Replacements at the interface of a minibinder for an Rha family transcriptional regulator

The starting design is a 63-residue minibinder that lays two helices against a mostly helical surface of an Rha family transcriptional regulator from Enterobacterales. All structures and binding effects described here come from prediction, and none has been measured.

Target sequence: MKHLIKIANGQPVVSSKVVADEFGREHKNLMQNLRSLIDSGHLGELDFKPSSYTDRQNKNQPCYELTERGFLIAMPFIGGDKARDGQVRLVDSFIAYREKAKREAAIQAERDLARVEYRPMTNAIKISKEEPETGIQLQCA

Starting binder: SMTEEEKREERAEIRLELEAYEEALEQLKANLRKDPGNKKAAKAVRNMEGFIRGAKRELAAVN

A model of the two together, with the target as the first chain:
Amino acid sequence: MKHLIKIANGQPVVSSKVVADEFGREHKNLMQNLRSLIDSGHLGELDFKPSSYTDRQNKNQPCYELTERGFLIAMPFIGGDKARDGQVRLVDSFIAYREKAKREAAIQAERDLARVEYRPMTNAIKISKEEPETGIQLQCA
Amino acid sequence: SMTEEEKREERAEIRLELEAYEEALEQLKANLRKDPGNKKAAKAVRNMEGFIRGAKRELAAVN
């Protein structure tokens, strides 16, 4: 089973090594592209983090971890034999993570809101929508 | 062929891809405005516009 996205400091990220593999590019060439984008300001502080990985020879090698935004900005600069397939897989992986998190929050908000709405209503329905909840639409089973 | 539920899920997924691409496109255009002679940045904008056109065609094709 292939796990393309990992969690770093509570945030989904993709390693530049994984990007290179998925796009069919040499990692060294991708690293040169990413350093250029960082130096030119296309990738900002919230788009990447320097990191490392252990290669097949058990040596520590540099890489970058990219956030969803960082990956999306970088990907139209990246070529490779498999770039289109790698692009789709990684974008969908980031989206799947976001949608899973949203669904879990929505289910919890639905349960909390259903409990409130069980009572007979004497006021406007949505007083509780102004709390720090997500404002997820009502769905009661 | 796909069920109605599968069609709804496919359309929703493509719309989420489009939202992500459109947000990135705005940042790419902003970066290009700061460096308008940068041919690689201009190409990146065109590439993202192409991804968006492709995704829109896929969305329209889900019947």
């Amino acid at each position: 089973m292939k796990h393309l996205i990992k969690i770093a400091n509570g945030q989904p990220v993709v390693s530049s090594k994984v990007v290179a593999d998925e796009f069919g590019r040499e990692h060294k060439n991708l690293m040169q592209n990413l350093r250029s984008l960082i130096d030119s300001g296309h990738l900002g502080e919230l788009d990447f983090k320097p990191s490392s990985y252990t290669d097949r020879q058990n040596k520590n090698q540099p890489c970058y971890e990219l956030t969803e935004r960082g990956f999306l900005i970088a990907m139209p600069f990246i070529g490779g034999d498999k770039a289109r397939d790698g692009q789709v897989r990684l974008v969908d992986s980031f989206i799947a993570y976001r949608e899973k998190a949203k669904r879990e929050a929505a289910i919890q908000a639905e349960r909390d809101l259903a409990r409130v709405e069980y009572r007979p209503m004497t006021n406007a329905i949505k007083i509780s929508k102004e709390e720090p909840e997500t404002g997820i639409q009502l769905q009661c089973a | 062929s796909m069920t109605e539920e599968e069609k709804r899920e496919e359309r929703a997924e493509i719309r989420l891809e489009l939202e992500a691409y459109e947000e990135a496109l705005e940042q790419l255009k902003a970066n290009l405005r700061k460096d308008p002679g940068n041919k690689k940045a201009a190409k990146a904008v065109r590439n993202m516009e192409g991804f968006i056109r492709g995704a829109k065609r896929e969305l329209a094709a889900v019947n």

The binder's Ala20, Tyr21 and Ala24 gather around target Leu72, while its Leu28, Ala44, Met48 and Phe51 cover a nonpolar stretch formed by target Met75, Pro76 and Phe77. Hydrogen bonds run from binder Gln27 to target Arg69, from binder Asn31 to target His42, and from binder Asn47 to the backbone of target Pro76. Toward one end, binder Leu16 rests on target Ile95 and Glu99, and binder Glu13 and Glu17 lie near target Asp92. Each round alters the incumbent, meaning the best design so far.

1. The binder takes three replacements: Glu10 to Lys, Tyr21 to Lys and Gln27 to Glu. Glu10 has no steady partner, Tyr21 lies against target Leu72, Met75 and Val91, and Gln27 meets target Arg69 and Ile73. The set is predicted to be severely damaging, and no reliable pose emerges. Putting a charged lysine among nonpolar side chains is a plausible cause, though its effect is not isolated.

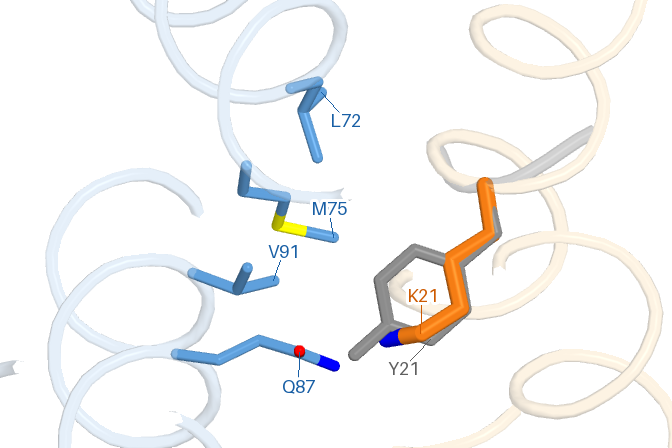
Tyr21 to Lys, overlaid on the starting pose, with the old side chain gray, the new one orange, and target Leu72, Met75, Gln87 and Val91 blue. Throughout, dashed lines are the polar contacts of just the one model drawn; the text follows the consensus of the predictions, so the two can differ.

2. Next come Glu17 to Arg and Asn31 to Met. Glu17 touches target Ile95 close to the like charge of target Asp92, and Asn31 hydrogen-bonds to target His42. This pair is predicted to be advantageous, and both replacements enter the incumbent. Arg17 forms a salt bridge with target Asp92 and lies along target Val88 and Val91, while Met31 rests on target His42. Elsewhere, binder Lys40 gains contact with target Phe77, and binder Gln27 keeps its hydrogen bond to target Arg69 but loses the packing there. Turning repulsion into attraction probably helps, although Met31 may contribute too.

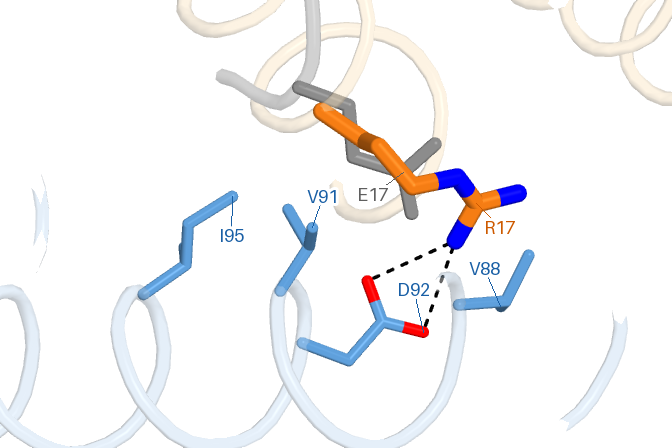
Glu17 to Arg beside target Val88, Val91, Asp92 and Ile95.

3. This round combines Arg17 to Leu, Asn38 to Asp and Ala44 to Met. Arg17 holds the salt bridge, Asn38 in the binder's loop hydrogen-bonds to target His42, and Ala44 sits on target Pro76 and Phe77. The combination is predicted to be heavily damaging. The binder cannot be placed with confidence, so the loss of the positive charge and crowding at position 44 are only candidate explanations.

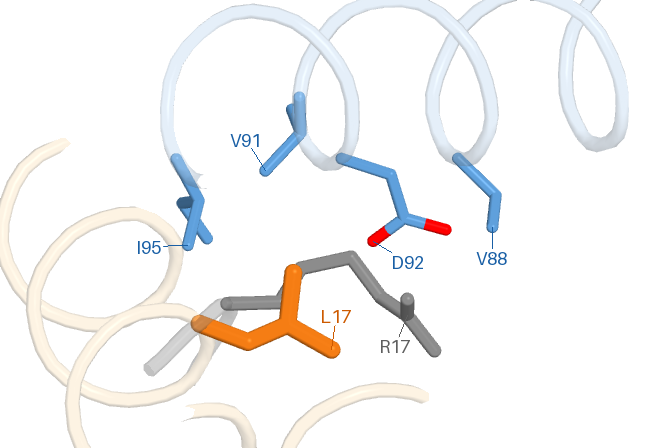
Arg17 to Leu with target Val88, Val91, Asp92 and Ile95.

4. Leu28 to Ile is paired with Met48 to Phe. Leu28 covers target Pro76 and Phe77, and Met48 covers target Met75 and Pro76. The result is predicted to be strongly damaging, with no dependable pose. Both new residues are still hydrophobic, which suggests a problem of shape: isoleucine branches nearer the backbone, and a phenyl ring cannot flex as methionine does.

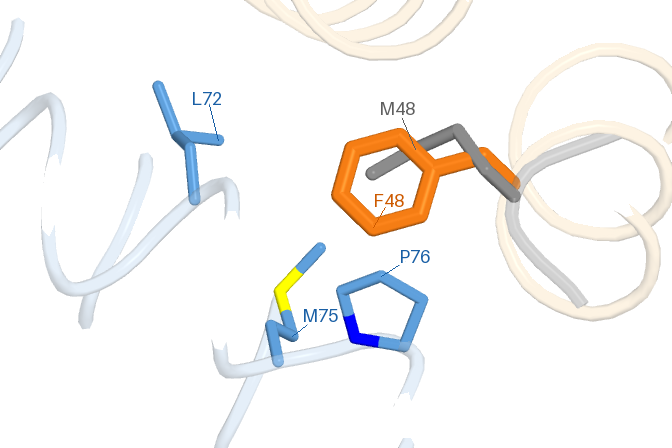
Met48 to Phe, overlaid on the incumbent's pose, with target Leu72, Met75 and Pro76.

5. The replacements are Tyr21 to Ile, at the contact with target Leu72, Met75 and Val91, and Ala44 to Phe, over target Pro76 and Phe77. Together they are predicted to be severely damaging. The complex is too uncertain to read, but a ring may well not fit where a methyl group already reaches the target.

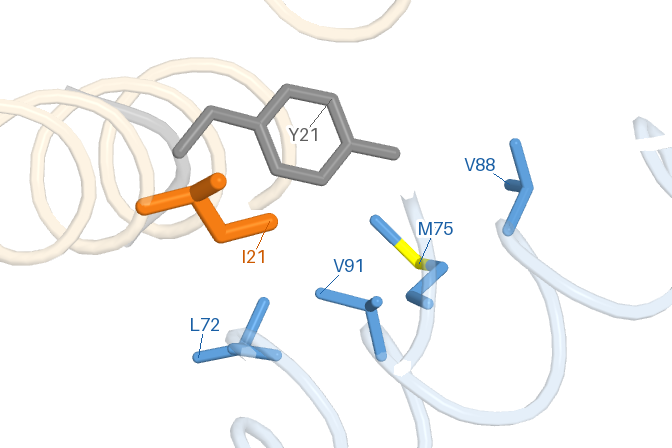
Tyr21 to Ile, overlaid on the incumbent's pose, with target Leu72, Met75, Val88 and Val91.

6. Ala44 to Phe now comes with Gly54 to Gln. Ala44 lies on target Pro76 and Phe77, whereas Gly54 only grazes target Arg84. This variant is also predicted to be very damaging, and it yields no trustworthy pose. Phe44 is the common factor with round 5, which strengthens the crowding interpretation without proving it.

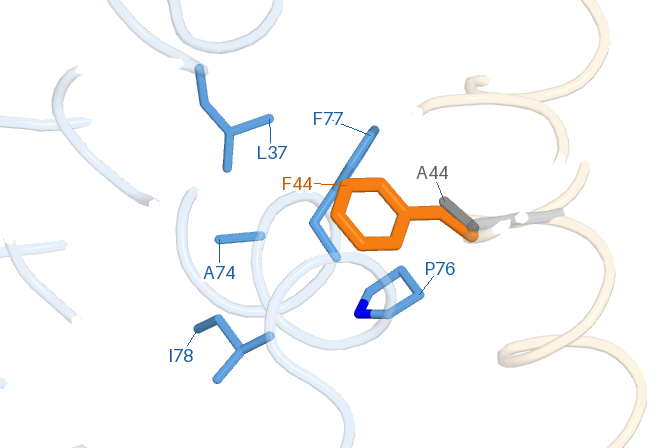
Ala44 to Phe, overlaid on the incumbent's pose, with target Leu37, Ala74, Pro76, Phe77 and Ile78.

7. The binder's second helix receives Lys40 to Gly, Ala44 to Leu and Phe51 to Arg. Lys40 touches target Phe77, Ala44 target Pro76 and Phe77, and Phe51 target Met75, Pro76 and Gln87. The trio is predicted to be heavily damaging, leaving the placement unresolved. Each could matter, since glycine tends to weaken helices, leucine adds bulk, and arginine brings charge to a largely nonpolar contact.

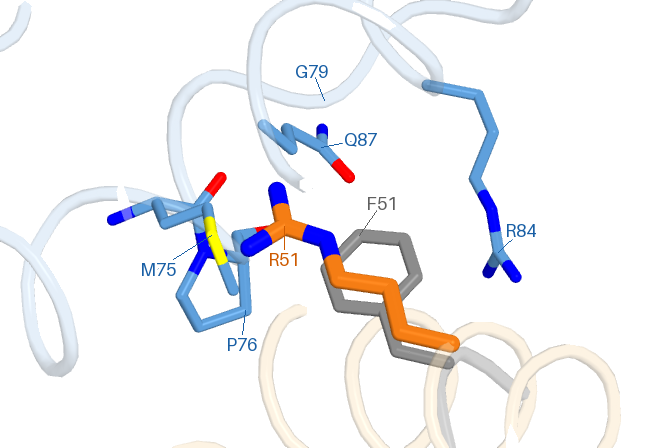
Phe51 to Arg, overlaid on the incumbent's pose, with target Met75, Pro76, Gly79, Arg84 and Gln87.

8. Here the changes are Glu13 to Lys and Met48 to Glu. Glu13 has no steady contact in the incumbent, and Met48 lies against target Met75 and Pro76. The pair is predicted to be tolerated, about level with the incumbent, which stays. Lys13 makes a salt bridge to target Asp92, but Glu48 only brushes target Leu72, Met75 and Pro76, and binder Tyr21 loses its packing with target Leu72 and Val91. A better charge pairing may be offsetting poorer packing.

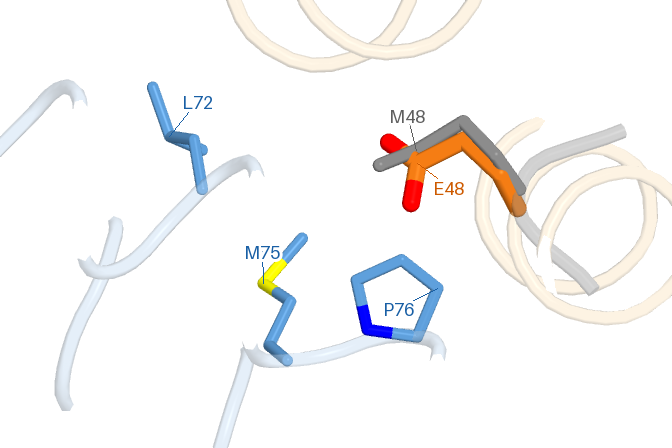
Met48 to Glu near target Leu72, Met75 and Pro76.

9. Glu13 to His accompanies Gln27 to Tyr. Glu13 lacks a regular partner, while Gln27 hydrogen-bonds to target Arg69 and touches target Ile73. These are predicted to be tolerated, with no real gain, and are not kept. His13 hydrogen-bonds to target Asp92 and contacts target Ile95. Tyr27 stays on target Ile73 and bonds to the backbone of target His42 instead of Arg69. The added contacts at position 13 bring no evident net benefit.

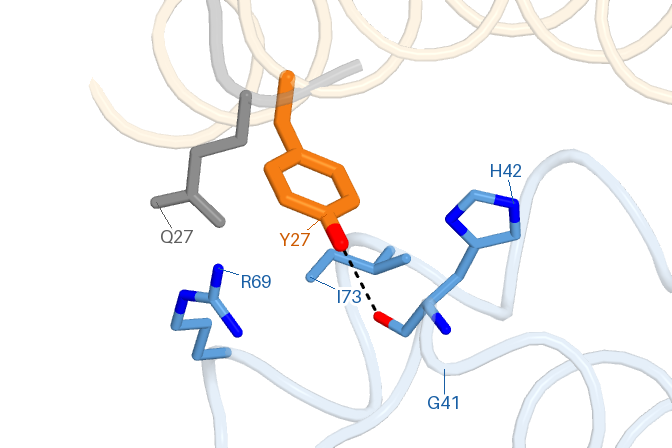
Gln27 to Tyr among target Gly41, His42, Arg69 and Ile73.

10. Glu13 to Tyr changes the same unengaged position, and Ala44 to Gly removes the methyl group facing target Pro76 and Phe77. The outcome is predicted to be strongly damaging. Tyr13 reaches target Ile95 and Ala96, binder Arg17 shifts from target Val88 to Ile95, and Gly44 hardly meets the residues that alanine covers. Lost packing and a more flexible helix at position 44 are a reasonable explanation, though Tyr13 cannot be excluded.

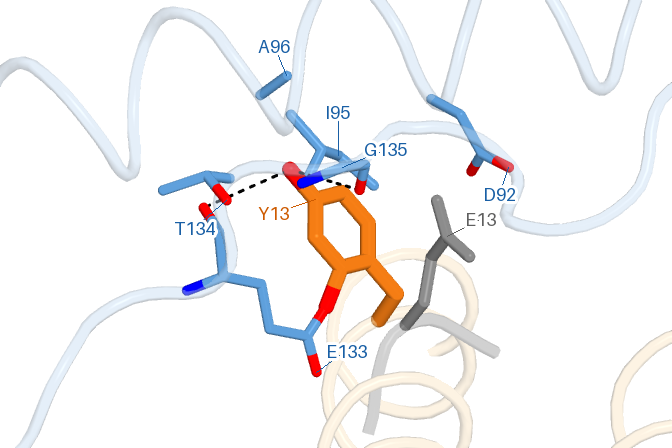
Glu13 to Tyr with target Asp92, Ile95, Ala96, Glu133, Thr134 and Gly135.

11. Gln27 to Tyr is combined with Ala44 to Trp. Gln27 contacts target Arg69 and Ile73, and Ala44 target Pro76 and Phe77. This is predicted to be severely damaging. Tyr27 again bonds to the backbone of target His42 and lies against target Arg69 and Ile73. Trp44 reaches target Leu37, His42 and Phe77, but binder Leu28 comes away from target Pro76 and Phe77. Since Tyr27 is tolerated in round 9, the likelier cause is the bulky tryptophan disturbing its neighbor's packing.

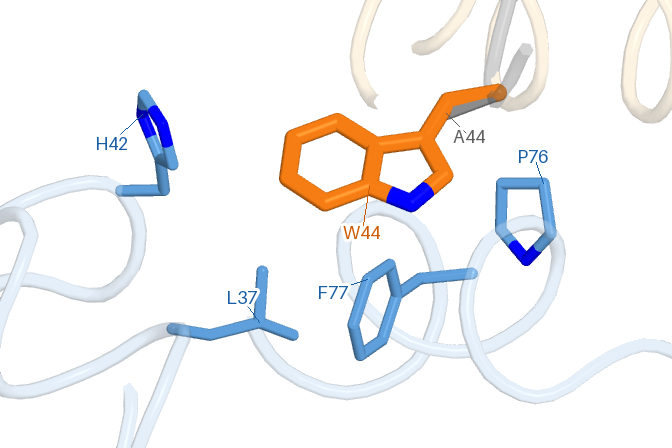
Ala44 to Trp beside target Leu37, His42, Pro76 and Phe77.

12. Two aromatics enter, through Leu28 to Phe and Glu58 to Trp. Leu28 sits against target Pro76 and Phe77, and Glu58 makes no lasting contact. The variant is predicted to be very damaging and has no convincing pose. Position 28 is the stronger suspect because it lies within the interface and, as round 4 also suggests, may need leucine's particular shape.

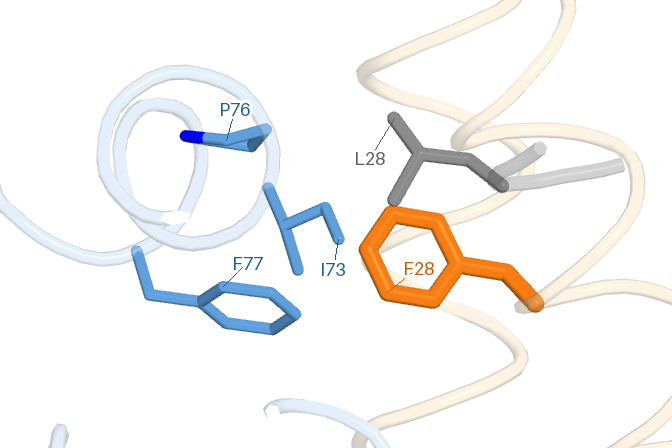
Leu28 to Phe with target Ile73, Pro76 and Phe77.

13. The binder's first helix takes Ala20 to Asn, Tyr21 to Ile and Gln27 to Met. Ala20 touches target Leu72, Tyr21 target Leu72, Met75 and Val91, and Gln27 target Arg69 and Ile73. The three are predicted to be heavily damaging, and no contacts can be assigned reliably. A polar amide beside target Leu72 could be costly, as could a poor fit of Ile21, which round 5 shares.

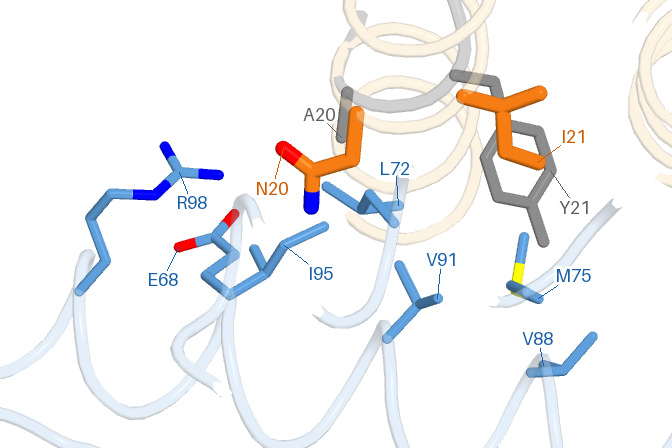
Tyr21 to Ile and Ala20 to Asn, overlaid on the incumbent's pose, with target Glu68, Leu72, Met75, Val88, Val91, Ile95 and Arg98.

14. Arg17 to Lys comes with Lys40 to Glu. Arg17 pairs with target Asp92 and lies along target Val88 and Val91, while Lys40 touches target Phe77. The pair is predicted to be strongly damaging. Yet Lys17 keeps the salt bridge, now packing against target Val91 and Ile95, and Glu40 still meets target Phe77. Binder Ala20 and Met48 lose target Leu72 and Met75 respectively, while binder Gln27 and Met31 gain packing with target Arg69 and Phe77. These mixed shifts do not explain so large a drop.

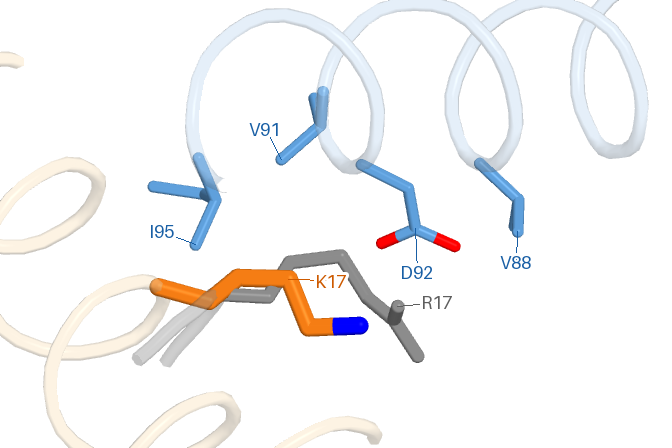
Arg17 to Lys near target Val88, Val91, Asp92 and Ile95.

15. Arg17 to Lys is now joined by Met48 to Glu. Arg17 engages target Val88, Val91 and Asp92, and Met48 target Met75 and Pro76. The result is predicted to be severely damaging, with the pose uncertain. Together with round 14, this hints that lysine cannot stand in for arginine's longer reach and broad guanidinium group. However, Glu48 also lacks the Lys13 that may compensate for it in round 8.

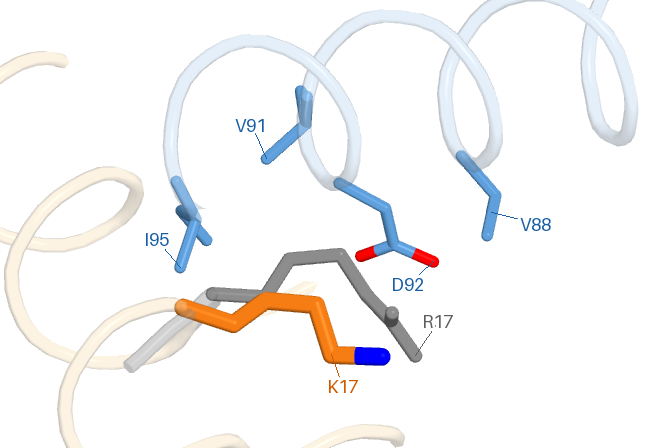
Arg17 to Lys, drawn with target Val88, Val91, Asp92 and Ile95.

16. This round brings Met31 to Glu, Ala44 to Ser and Glu58 to Phe. Met31 rests on target His42, Ala44 on target Pro76 and Phe77, and Glu58 has no consistent partner. The set is predicted to be very damaging, and the binder finds no reliable placement. Making two nonpolar contacts polar may be responsible, since polar groups pay a price for leaving water.

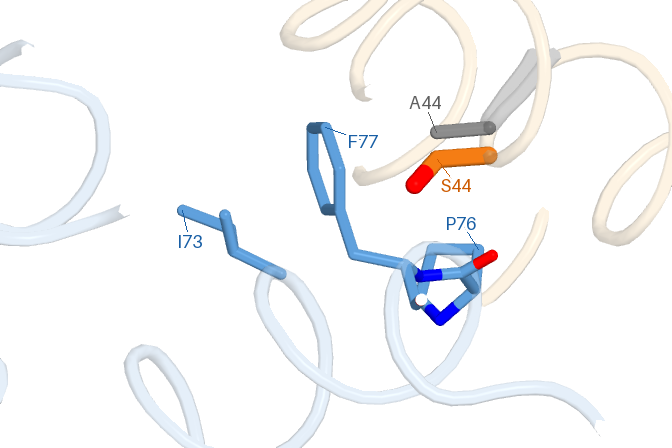
Ala44 to Ser, overlaid on the incumbent's pose, with target Ile73, Pro76 and Phe77.

17. Glu13 to Gln is tried with Gln27 to Met. Glu13 is unengaged, and Gln27 hydrogen-bonds to target Arg69 while touching target Ile73. The pair is predicted to be tolerated, changing little, so the incumbent remains. Gln13 hydrogen-bonds to target Asp92, and Met27 lies against target Arg69 and Ile73. The hydrogen bond at position 27 therefore seems dispensable, at least in this company.

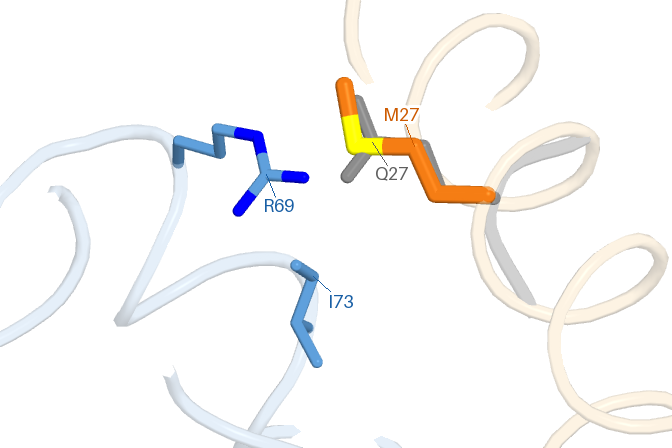
Gln27 to Met beside target Arg69 and Ile73.

18. The replacements are Glu13 to Leu, Tyr21 to Val and Ala41 to Thr. Glu13 has no steady contact, Tyr21 covers target Leu72, Met75 and Val91, and Ala41 just grazes target Phe77. The combination is predicted to be advantageous and becomes the incumbent. Leu13 settles against target Asp92 and Ile95, and Thr41 hydrogen-bonds to target His42, while Val21 only skims tyrosine's former partners. Binder Leu28 trades target Pro76 for Ile73, binder Phe51 gains target Val88, and binder Ala20 and Lys40 lose target Leu72 and Phe77 respectively. The new contacts may outweigh the lost ones, but no single replacement can be credited.

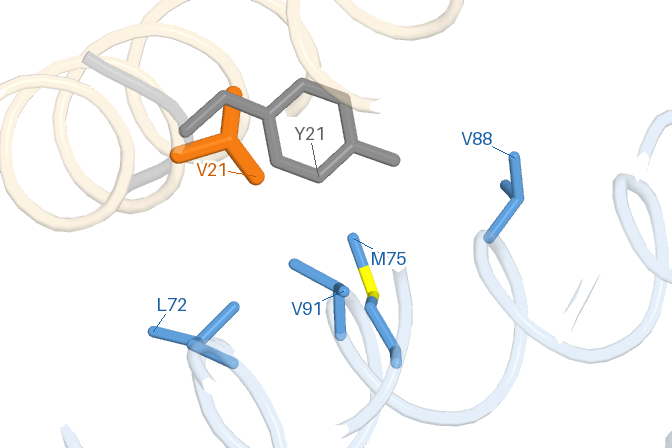
Tyr21 to Val with target Leu72, Met75, Val88 and Val91.

The best design overall is the one from round 18. It carries Glu17 to Arg and Asn31 to Met from round 2, plus Glu13 to Leu, Tyr21 to Val and Ala41 to Thr. Relative to the start, the full set is predicted to be highly advantageous, and the interface is modelled with confidence.

Final binder: SMTEEEKREERALIRLRLEAVEEALEQLKAMLRKDPGNKKTAKAVRNMEGFIRGAKRELAAVN

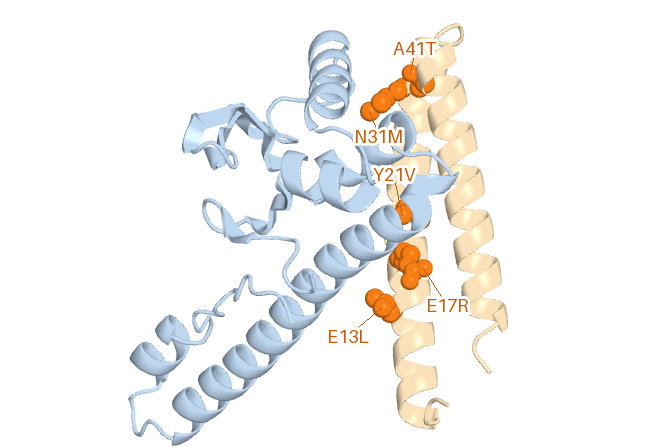
The whole final complex, with the target pale blue, the binder pale orange, and side chains that differ from the start as orange spheres.

For this target, the predictions favor a closely fitted nonpolar center. Binder Ala24, Leu28, Ala44, Met48 and Phe51 cover target Leu72, Ile73, Met75, Pro76 and Phe77, and binder Asn47 bonds to the backbone of target Pro76. Alanine looks best at binder position 44, where every variant with a larger, smaller or more polar residue fares far worse, and leucine looks best at 28. Both conclusions rest on replacements made alongside others.

Around target Asp92, the predictions favor arginine at binder position 17, supplying both a salt bridge and packing against target Val91, with leucines at 13 and 16 covering target Ile95. Near target His42, they favor binder Met31 for packing and Thr41 for a hydrogen bond. Binder positions 13 and 27 accept several kinds of side chain. Position 21 need not be aromatic, since valine appears in the best design, although the variants with isoleucine or lysine there do poorly.

The predictions argue against an acidic binder residue facing target Asp92, against extra bulk over target Pro76 and Phe77, and against assuming that a similar side chain, such as lysine for arginine or isoleucine for leucine, will do the same job.